Side-chain replacements in a minibinder against a DUF1893 protein

A phenylalanine on a β-strand is the most distinctive residue of this site on the DUF1893 domain-containing protein from Bacteroidales, offering a binder both an aromatic ring and a stretch of backbone for hydrogen bonding.

The target sequence: MNKIIELLHTEQCSCVISKGEETRVFNQKGIADLYDLVCRCPHFLEGATVADKVVGKAVAALMIKGGIKQLHADVISLSALSLLQKHHLMTAFGTLVPHIKNRSGMDWCPLEKRCNKEESVEGIFALIQDFVKYNLPCTPKE

The starting minibinder, 65 residues long: NSEYLNEIVIIVVVVLKRREDGLYQFEEILRFIGPRKKSRALYEKYKKKYPGPEYKVQVMERPVQ

Modelled complex:
Amino acid sequence: MNKIIELLHTEQCSCVISKGEETRVFNQKGIADLYDLVCRCPHFLEGATVADKVVGKAVAALMIKGGIKQLHADVISLSALSLLQKHHLMTAFGTLVPHIKNRSGMDWCPLEKRCNKEESVEGIFALIQDFVKYNLPCTPKE
Amino acid sequence: NSEYLNEIVIIVVVVLKRREDGLYQFEEILRFIGPRKKSRALYEKYKKKYPGPEYKVQVMERPVQ
Repeated sequence: MNKIIELLHTEQCSCVISKGEETRVFNQKGIADLYDLVCRCPHFLEGATVADKVVGKAVAALMIKGGIKQLHADVISLSALSLLQKHHLMTAFGTLVPHIKNRSGMDWCPLEKRCNKEESVEGIFALIQDFVKYNLPCTPKE
Repeated sequence: NSEYLNEIVIIVVVVLKRREDGLYQFEEILRFIGPRKKSRALYEKYKKKYPGPEYKVQVMERPVQ
């Protein structure tokens, strides 16, 4: 665990995933790469150790669905922590916040807000799937 | 003011255990429905139940809806 936390802070990345001798580093600001990993490489996540800078409810649901062994979060939201504890996922973190904020800091992260009332991992996964496929602005899509 | 403190909310008490490395892990989470003014009393209750530097108590409020 300490090695991948150090890597998380020394590399320009948002997430580090370690399983066996393999380490993957992710530099995406969105959830799409983690979602894609869950869909295309499900066996890589199972039993993995993960360090992530910002863990909201959506990220937590993907980690649970992937069957990871252990999670470190620099920042974790209340709803993410609640979901992880409900599913007995070993979690350590630096800071607990009420919710993940958007880039302006004035409102909820859109995905965090969207997932707020969904209590099941499968329900959250479906919301993430819609979000990634139809990442629409507030205005009409056409 | 009293309208604000009397508003019915979900009061969430989170008890964290401080690790030797300075990180936190989950110890206990509790939810109470009641007036916002109860948050302070709940904080003090759980701070007393989980004393010392090895625990951290945080209280958060959520709308009932």

That phenylalanine is F93. Near it on the target are the strand residues H72, A92 and L96, the loop residue P98, and a helix bearing L78, L81, S82 and Q85. The binder meets this surface with three strands. All structures and outcomes here are computed predictions, not laboratory measurements. Each design is made from, and compared with, the best one so far, called the working design.

1. What happens when the starting binder takes Y24F in its second strand and M60F in its third? Predicted affinity is higher. F24 keeps the tyrosine's backbone hydrogen bond and packing with target F93, so neither needs the hydroxyl. F60 lies against target L78, L96 and P98 as the methionine did, but no longer against V97. Elsewhere, binder F26 gains target L81 and binder I29 gains target Q85, while binder Q58 and R62 ease away from target L96 and L78. A rigid ring may suit the nonpolar patch around P98, though either replacement could supply the gain. Both enter the working design.

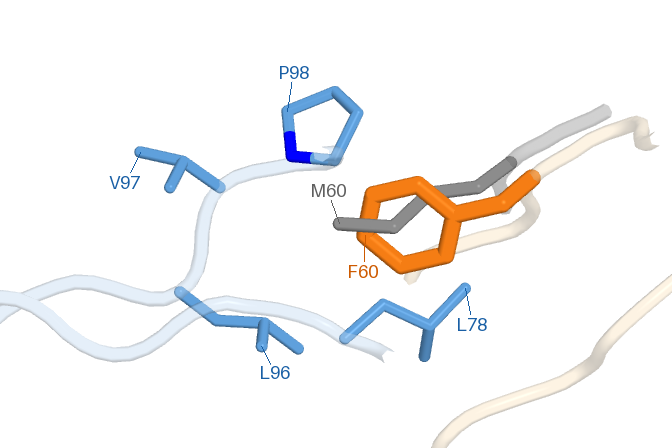
M60F beside target L78, L96, V97 and P98, with the old side chain in gray, the new one in orange and the target's residues in blue. Here and below, any dashes link polar atoms that lie close in one sampled model; the text goes by what most predictions agree on, which may be fewer bonds.

2. How does the binder fare with F24M and Q58W? The calculation strongly disfavors this design. It cannot place the binder reliably, so there are no new contacts to interpret. Methionine removes the ring that rested on target F93, and tryptophan adds bulk where glutamine only grazed target L96. Either could be responsible.

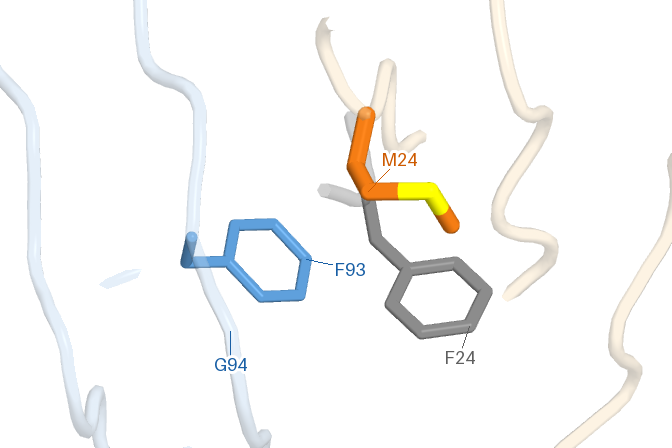
F24M, overlaid on the working design's pose, with target F93 and G94.

3. What if V14W in the first strand accompanies F60M, a return to methionine? Predicted affinity is much lower, and no dependable binding arrangement emerges. Binder V14 had rested on target L96, which binder F60 also covered along with L78 and P98. Since the starting design docks with M60, crowding by the tryptophan is a reasonable suspicion, although losing the ring at 60 may contribute.

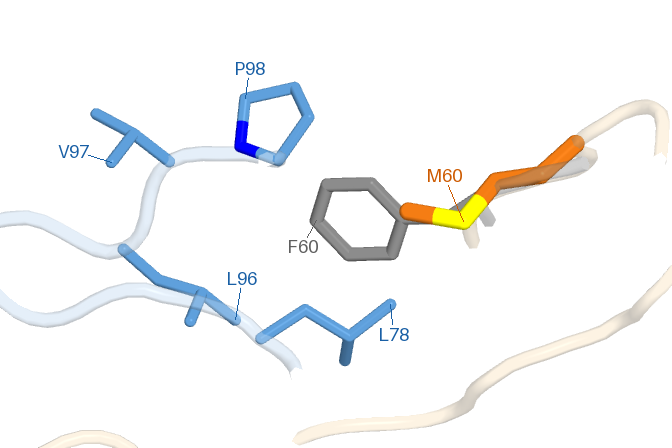
F60M, superimposed on the working design's pose, with target L78, L96, V97 and P98.

4. What is the effect of two charged replacements, L16E and Q58K? The pair is disfavored by the calculation. E16, in the first strand, still lies against target F93, and K58 turns a marginal contact with target L96 into a hydrogen bond to its backbone. Holding a carboxylate against a nonpolar ring means shedding water, which may cost more than the new bond repays.

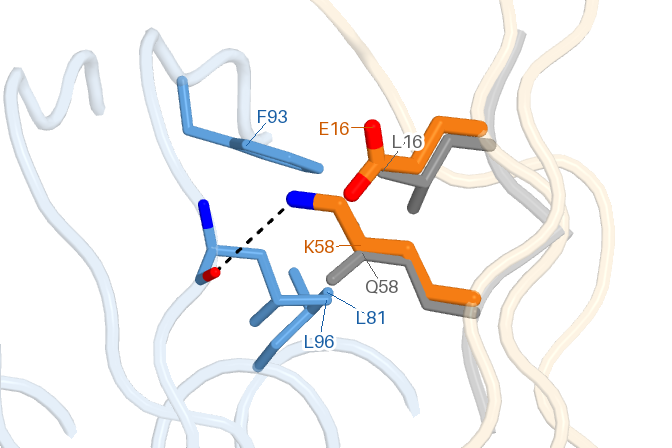
L16E and Q58K with target L81, F93 and L96.

5. How does a design with two new isoleucines, F24I and Q58I, compare? Its predicted affinity is far lower. The binder's placement is too uncertain to show what becomes of the contact between position 24 and target F93, or of the faint one between position 58 and target L96. As in design 2, losing the aromatic ring is a plausible cause, but both designs also alter position 58.

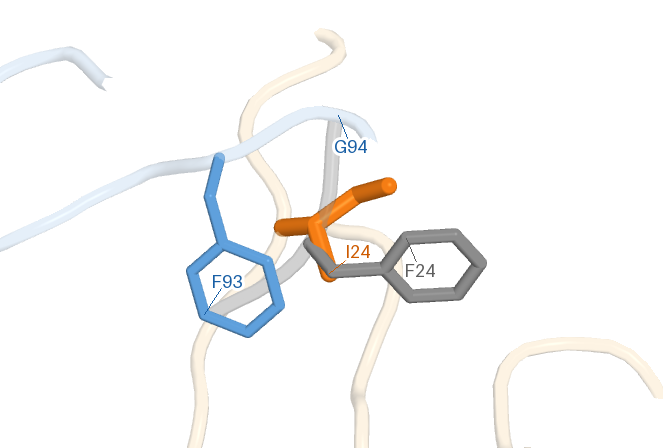
F24I, overlaid on the working design's pose, with target F93 and G94.

6. What follows from Q25V and F26L, neighbors in the second strand? The calculation strongly favors them. Where glutamine only brushed target T91 and F93, V25 settles against A92. L26 keeps the phenylalanine's contacts with target L81 and Q85, while binder R19 loses target A92 and binder I29 loses target L81. Valine's preference for strands may steady this segment, and a smaller residue at 26 may fit more easily beside the helix. Their shares cannot be separated, and both join the working design.

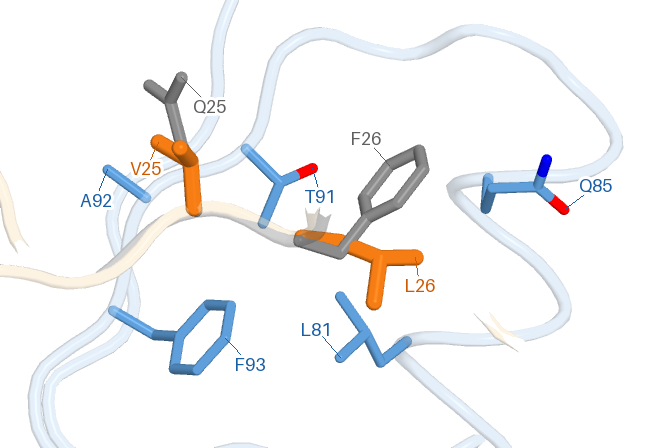
Q25V and F26L with target L81, Q85, T91, A92 and F93.

7. Where do L23Y and F60V leave the binder? Predicted affinity is much lower. Y23, in the second strand, retains the leucine's contacts with target H72 and F93 and also reaches I5. V60 still meets target L78 and P98 but falls short of L96. The lost coverage suggests that valine is too small for this patch, though this pair alone cannot clear the tyrosine.

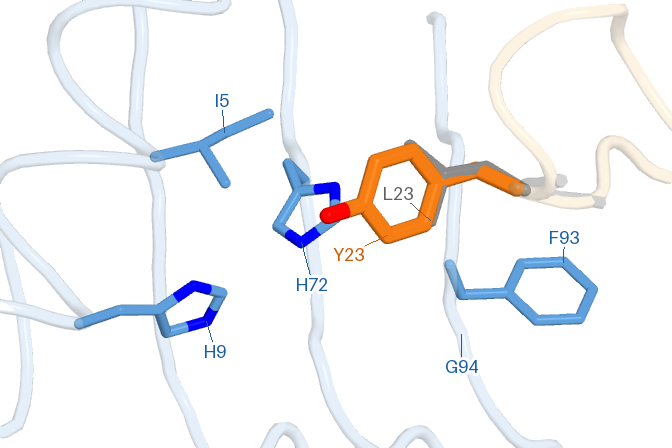
L23Y with target I5, H9, H72, F93 and G94.

8. What about L23I together with F24Y, which restores the original tyrosine? This design is disfavored by the calculation. I23 stays on target F93 but trades H72 for A92, while Y24 makes the same backbone bond and packing with F93 as phenylalanine. Branching close to the backbone may keep isoleucine from reaching H72, or the tyrosine hydroxyl may carry a cost that the contacts do not show.

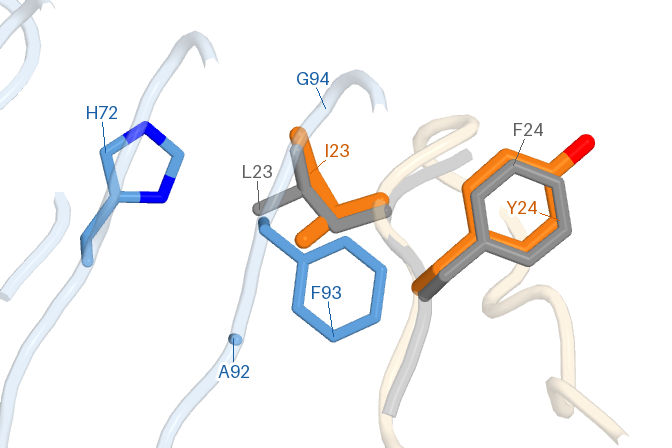
L23I and F24Y with target H72, A92, F93 and G94.

9. How does the prediction respond to L23F and, in the third strand, R62E? Predicted affinity is about the same, and the working design stands. F23 keeps target H72 and F93 and adds I5, so there appears to be room for a ring. Binder R62 only skimmed target L78 and W108, and E62 only skims L78, which may explain why the design tolerates a reversed charge.

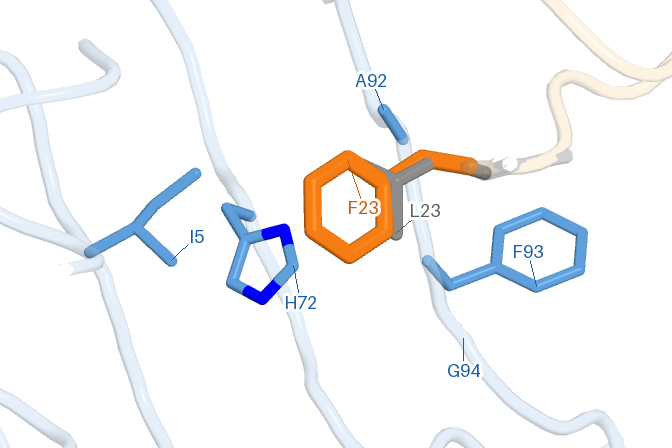
L23F with target I5, H72, A92, F93 and G94.

10. What comes of pairing L16I with the second-strand replacement I29E? The calculation has no clear preference, so neither is kept. I16 holds target F93 but loses the leucine's contact with L96. E29 gives up target Q85, remains against S82 and forms a hydrogen bond to it, while binder Q58 gains a bond to the backbone of target L96. The new polar interactions may offset the lost packing.

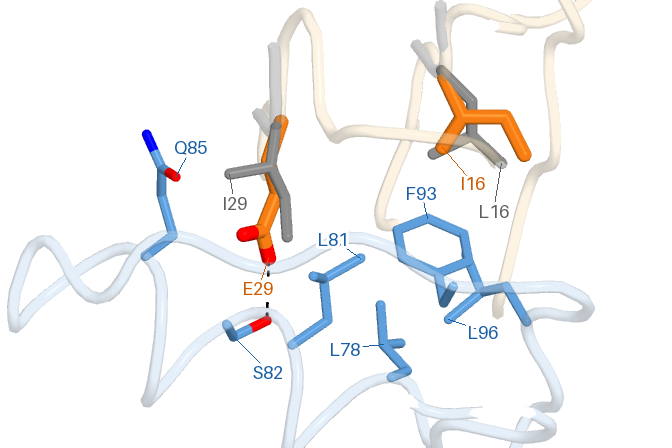
L16I and I29E with target L78, L81, S82, Q85, F93 and L96.

11. What if L26A is combined with R62E? Predicted affinity is essentially unchanged. A26 still touches target L81 but not Q85, and position 62 remains at the fringe of target L78. Binder I29 picks up target L81 as binder L16 loses target L96. The full leucine side chain at 26 seems dispensable, perhaps because I29 covers part of the same helix.

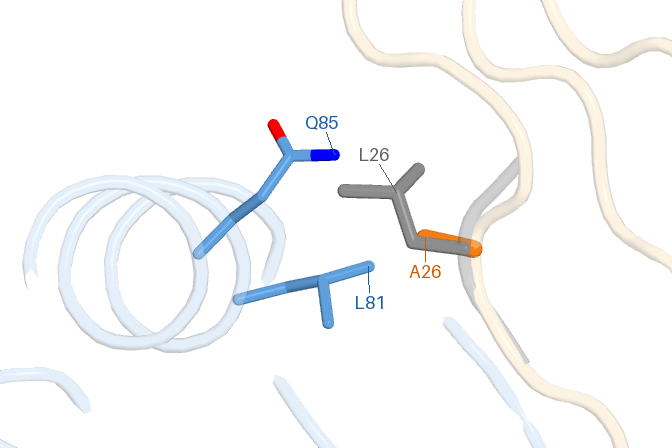
L26A with target L81 and Q85.

12. How do V25N and R31S, both in the second strand, affect the design? It comes out about level in predicted affinity. N25 exchanges valine's packing against target A92 for a hydrogen bond to the backbone of T91, and binder R19 returns to A92. S31 loses the arginine's hydrogen bond to target S82 and finds no lasting partner. Either the lost interactions matter little or the new ones compensate.

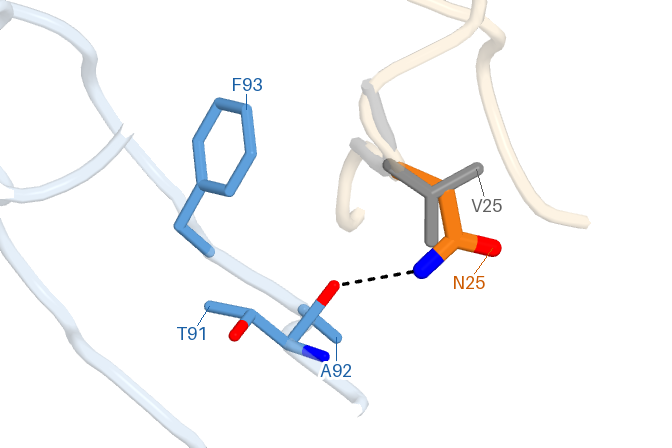
V25N with target T91, A92 and F93.

13. What results from L16V and I29L, which keep both positions aliphatic? The design is strongly disfavored by the calculation. V16 keeps target F93 but loses L96, and L29 shifts from target S82 and Q85 to L78. Binder Q58 gains a hydrogen bond to the backbone of target L96, and binder F60 gains target V97. Design 10 lost the same contact at 16 without a net penalty, so the shift at 29 or valine's smaller size may be what matters.

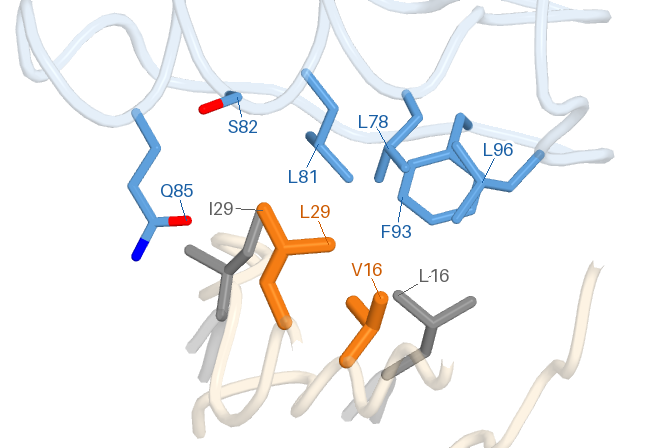
L16V and I29L with target L78, L81, S82, Q85, F93 and L96.

14. What happens when L16I is paired with V25H? Predicted affinity is far lower. I16 again keeps target F93 and loses L96, while H25 leaves target A92 and makes only glancing contact with Q85. Because L16I was tolerated in design 10, albeit with another partner, histidine is the likelier cause. It supplies neither valine's packing nor asparagine's hydrogen bond to the target strand.

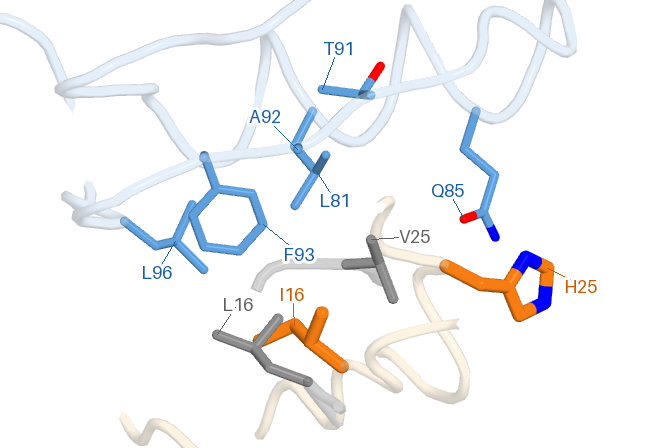
L16I and V25H with target L81, Q85, T91, A92, F93 and L96.

15. How does the binder fare if one position gains a ring and another loses one, through L16W and F24I? The calculation heavily disfavors the exchange and yields no trustworthy complex. Both original side chains lay against target F93, with binder L16 also reaching target L96. Tryptophan may crowd that space, and isoleucine may cover F93 poorly, but contacts cannot confirm either idea.

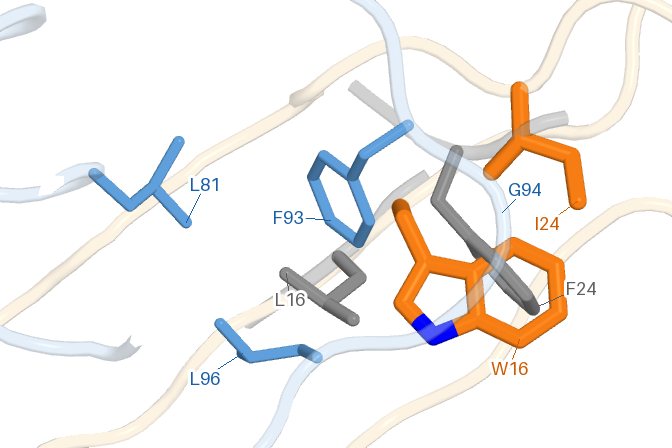
L16W and F24I, superimposed on the working design's pose, with target L81, F93, G94 and L96.

16. What does L23F do alongside Q65N, in the binder's terminal loop? Predicted affinity hardly moves. F23 once more adds target I5 to the leucine's contacts with H72 and F93, and residue 65 only grazes target K117 in either form. As in design 9, an extra contact brings no evident advantage.

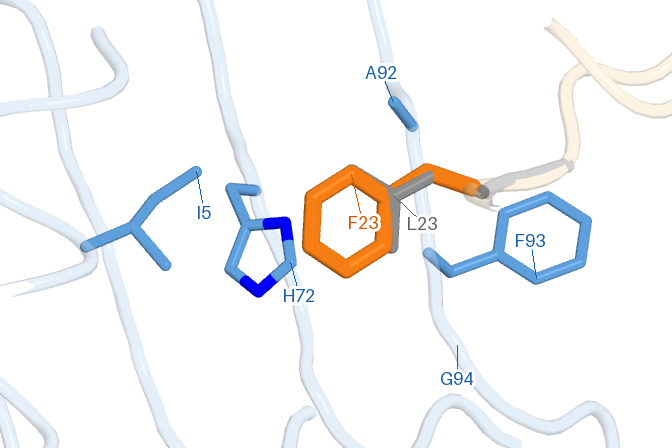
L23F beside target I5, H72, A92, F93 and G94.

17. What is the outcome with two small β-branched residues, from L23T and F24V? Predicted affinity is much lower. T23 has only a tenuous hold on target H72, A92 and F93, where leucine sat firmly against H72 and F93. V24 preserves both the backbone hydrogen bond and some packing with F93. Backbone pairing therefore seems insufficient without larger nonpolar side chains at one or both positions.

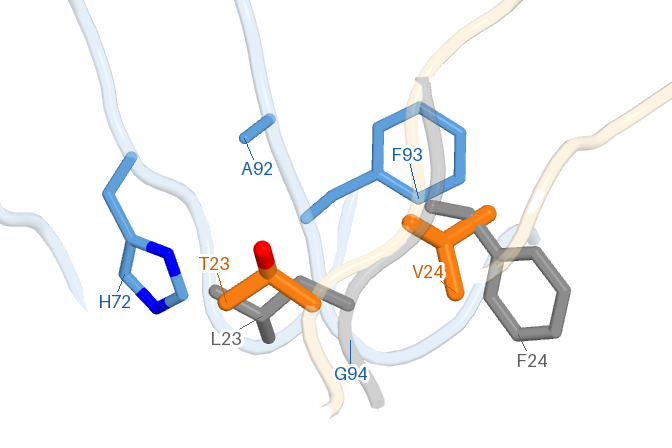
L23T and F24V with target H72, A92, F93 and G94.

18. How do the valines of L26V and Q58V compare with the residues they replace? The calculation rates the two designs about equally. V26 keeps target L81 and loses Q85, and V58 gives up glutamine's faint contact with target L96. As in design 11, binder I29 gains target L81 while binder L16 loses target L96. This tolerance at 58 also points toward position 24 as the trouble in design 5.

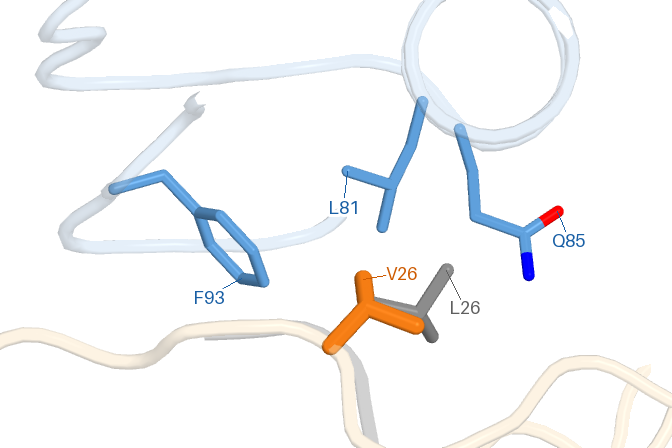
L26V with target L81, Q85 and F93.

19. What if L23Y comes with R62E? Predicted affinity stays about the same, and neither replacement is kept. Y23 adds target I5 while retaining H72 and F93, and E62, like the arginine, scarcely reaches target L78. Since tyrosine is tolerated here, F60V becomes the more probable source of the large loss in design 7.

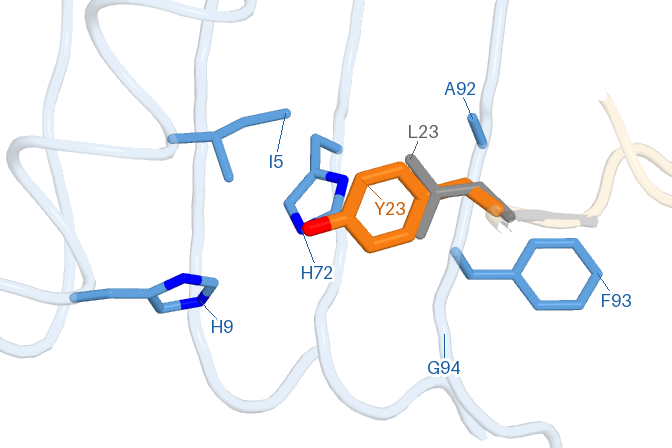
L23Y with target I5, H9, H72, A92, F93 and G94.

The best of the series is design 6, which carries Y24F, Q25V, F26L and M60F. Its interface is modelled with confidence, and its predicted affinity is much higher than that of the starting binder.

Its sequence: NSEYLNEIVIIVVVVLKRREDGLFVLEEILRFIGPRKKSRALYEKYKKKYPGPEYKVQVFERPVQ

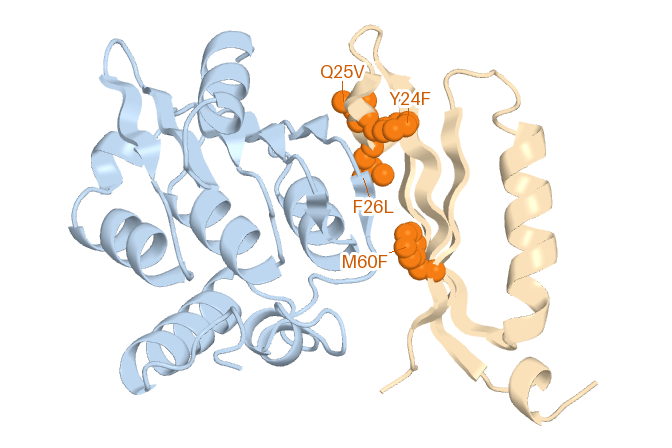
The whole final complex, with the target in pale blue, the binder in pale orange and the side chains that differ from the start as orange spheres.

The predictions favor a binder that pairs its second strand with the backbone of target F93 and surrounds that ring with nonpolar side chains. Because replacements always came in pairs, each positional preference is an inference. Binder position 24 does best with phenylalanine, and every design with methionine, isoleucine or valine there is strongly disfavored. Position 23 suits leucine, phenylalanine or tyrosine, all of which reach target H72, whereas designs with isoleucine or threonine fare worse. Position 16 suits leucine or isoleucine, with glutamate, valine and tryptophan best avoided.

Over target L78, L96 and P98, the calculation favors phenylalanine at binder position 60, supported by binder V12 and V14, and disfavors the designs that shrink 60 to valine or enlarge 14 to tryptophan. Position 25 appears to need a residue that engages the target strand, as valine and asparagine do and histidine does not. Facing the target helix, leucine, valine or alanine serves at 26, while isoleucine or glutamate at 29 keeps a contact with target S82 that leucine loses. Binder positions 31, 58, 62 and 65 each accept at least one replacement with little change in predicted affinity, and seem to carry less of the interface.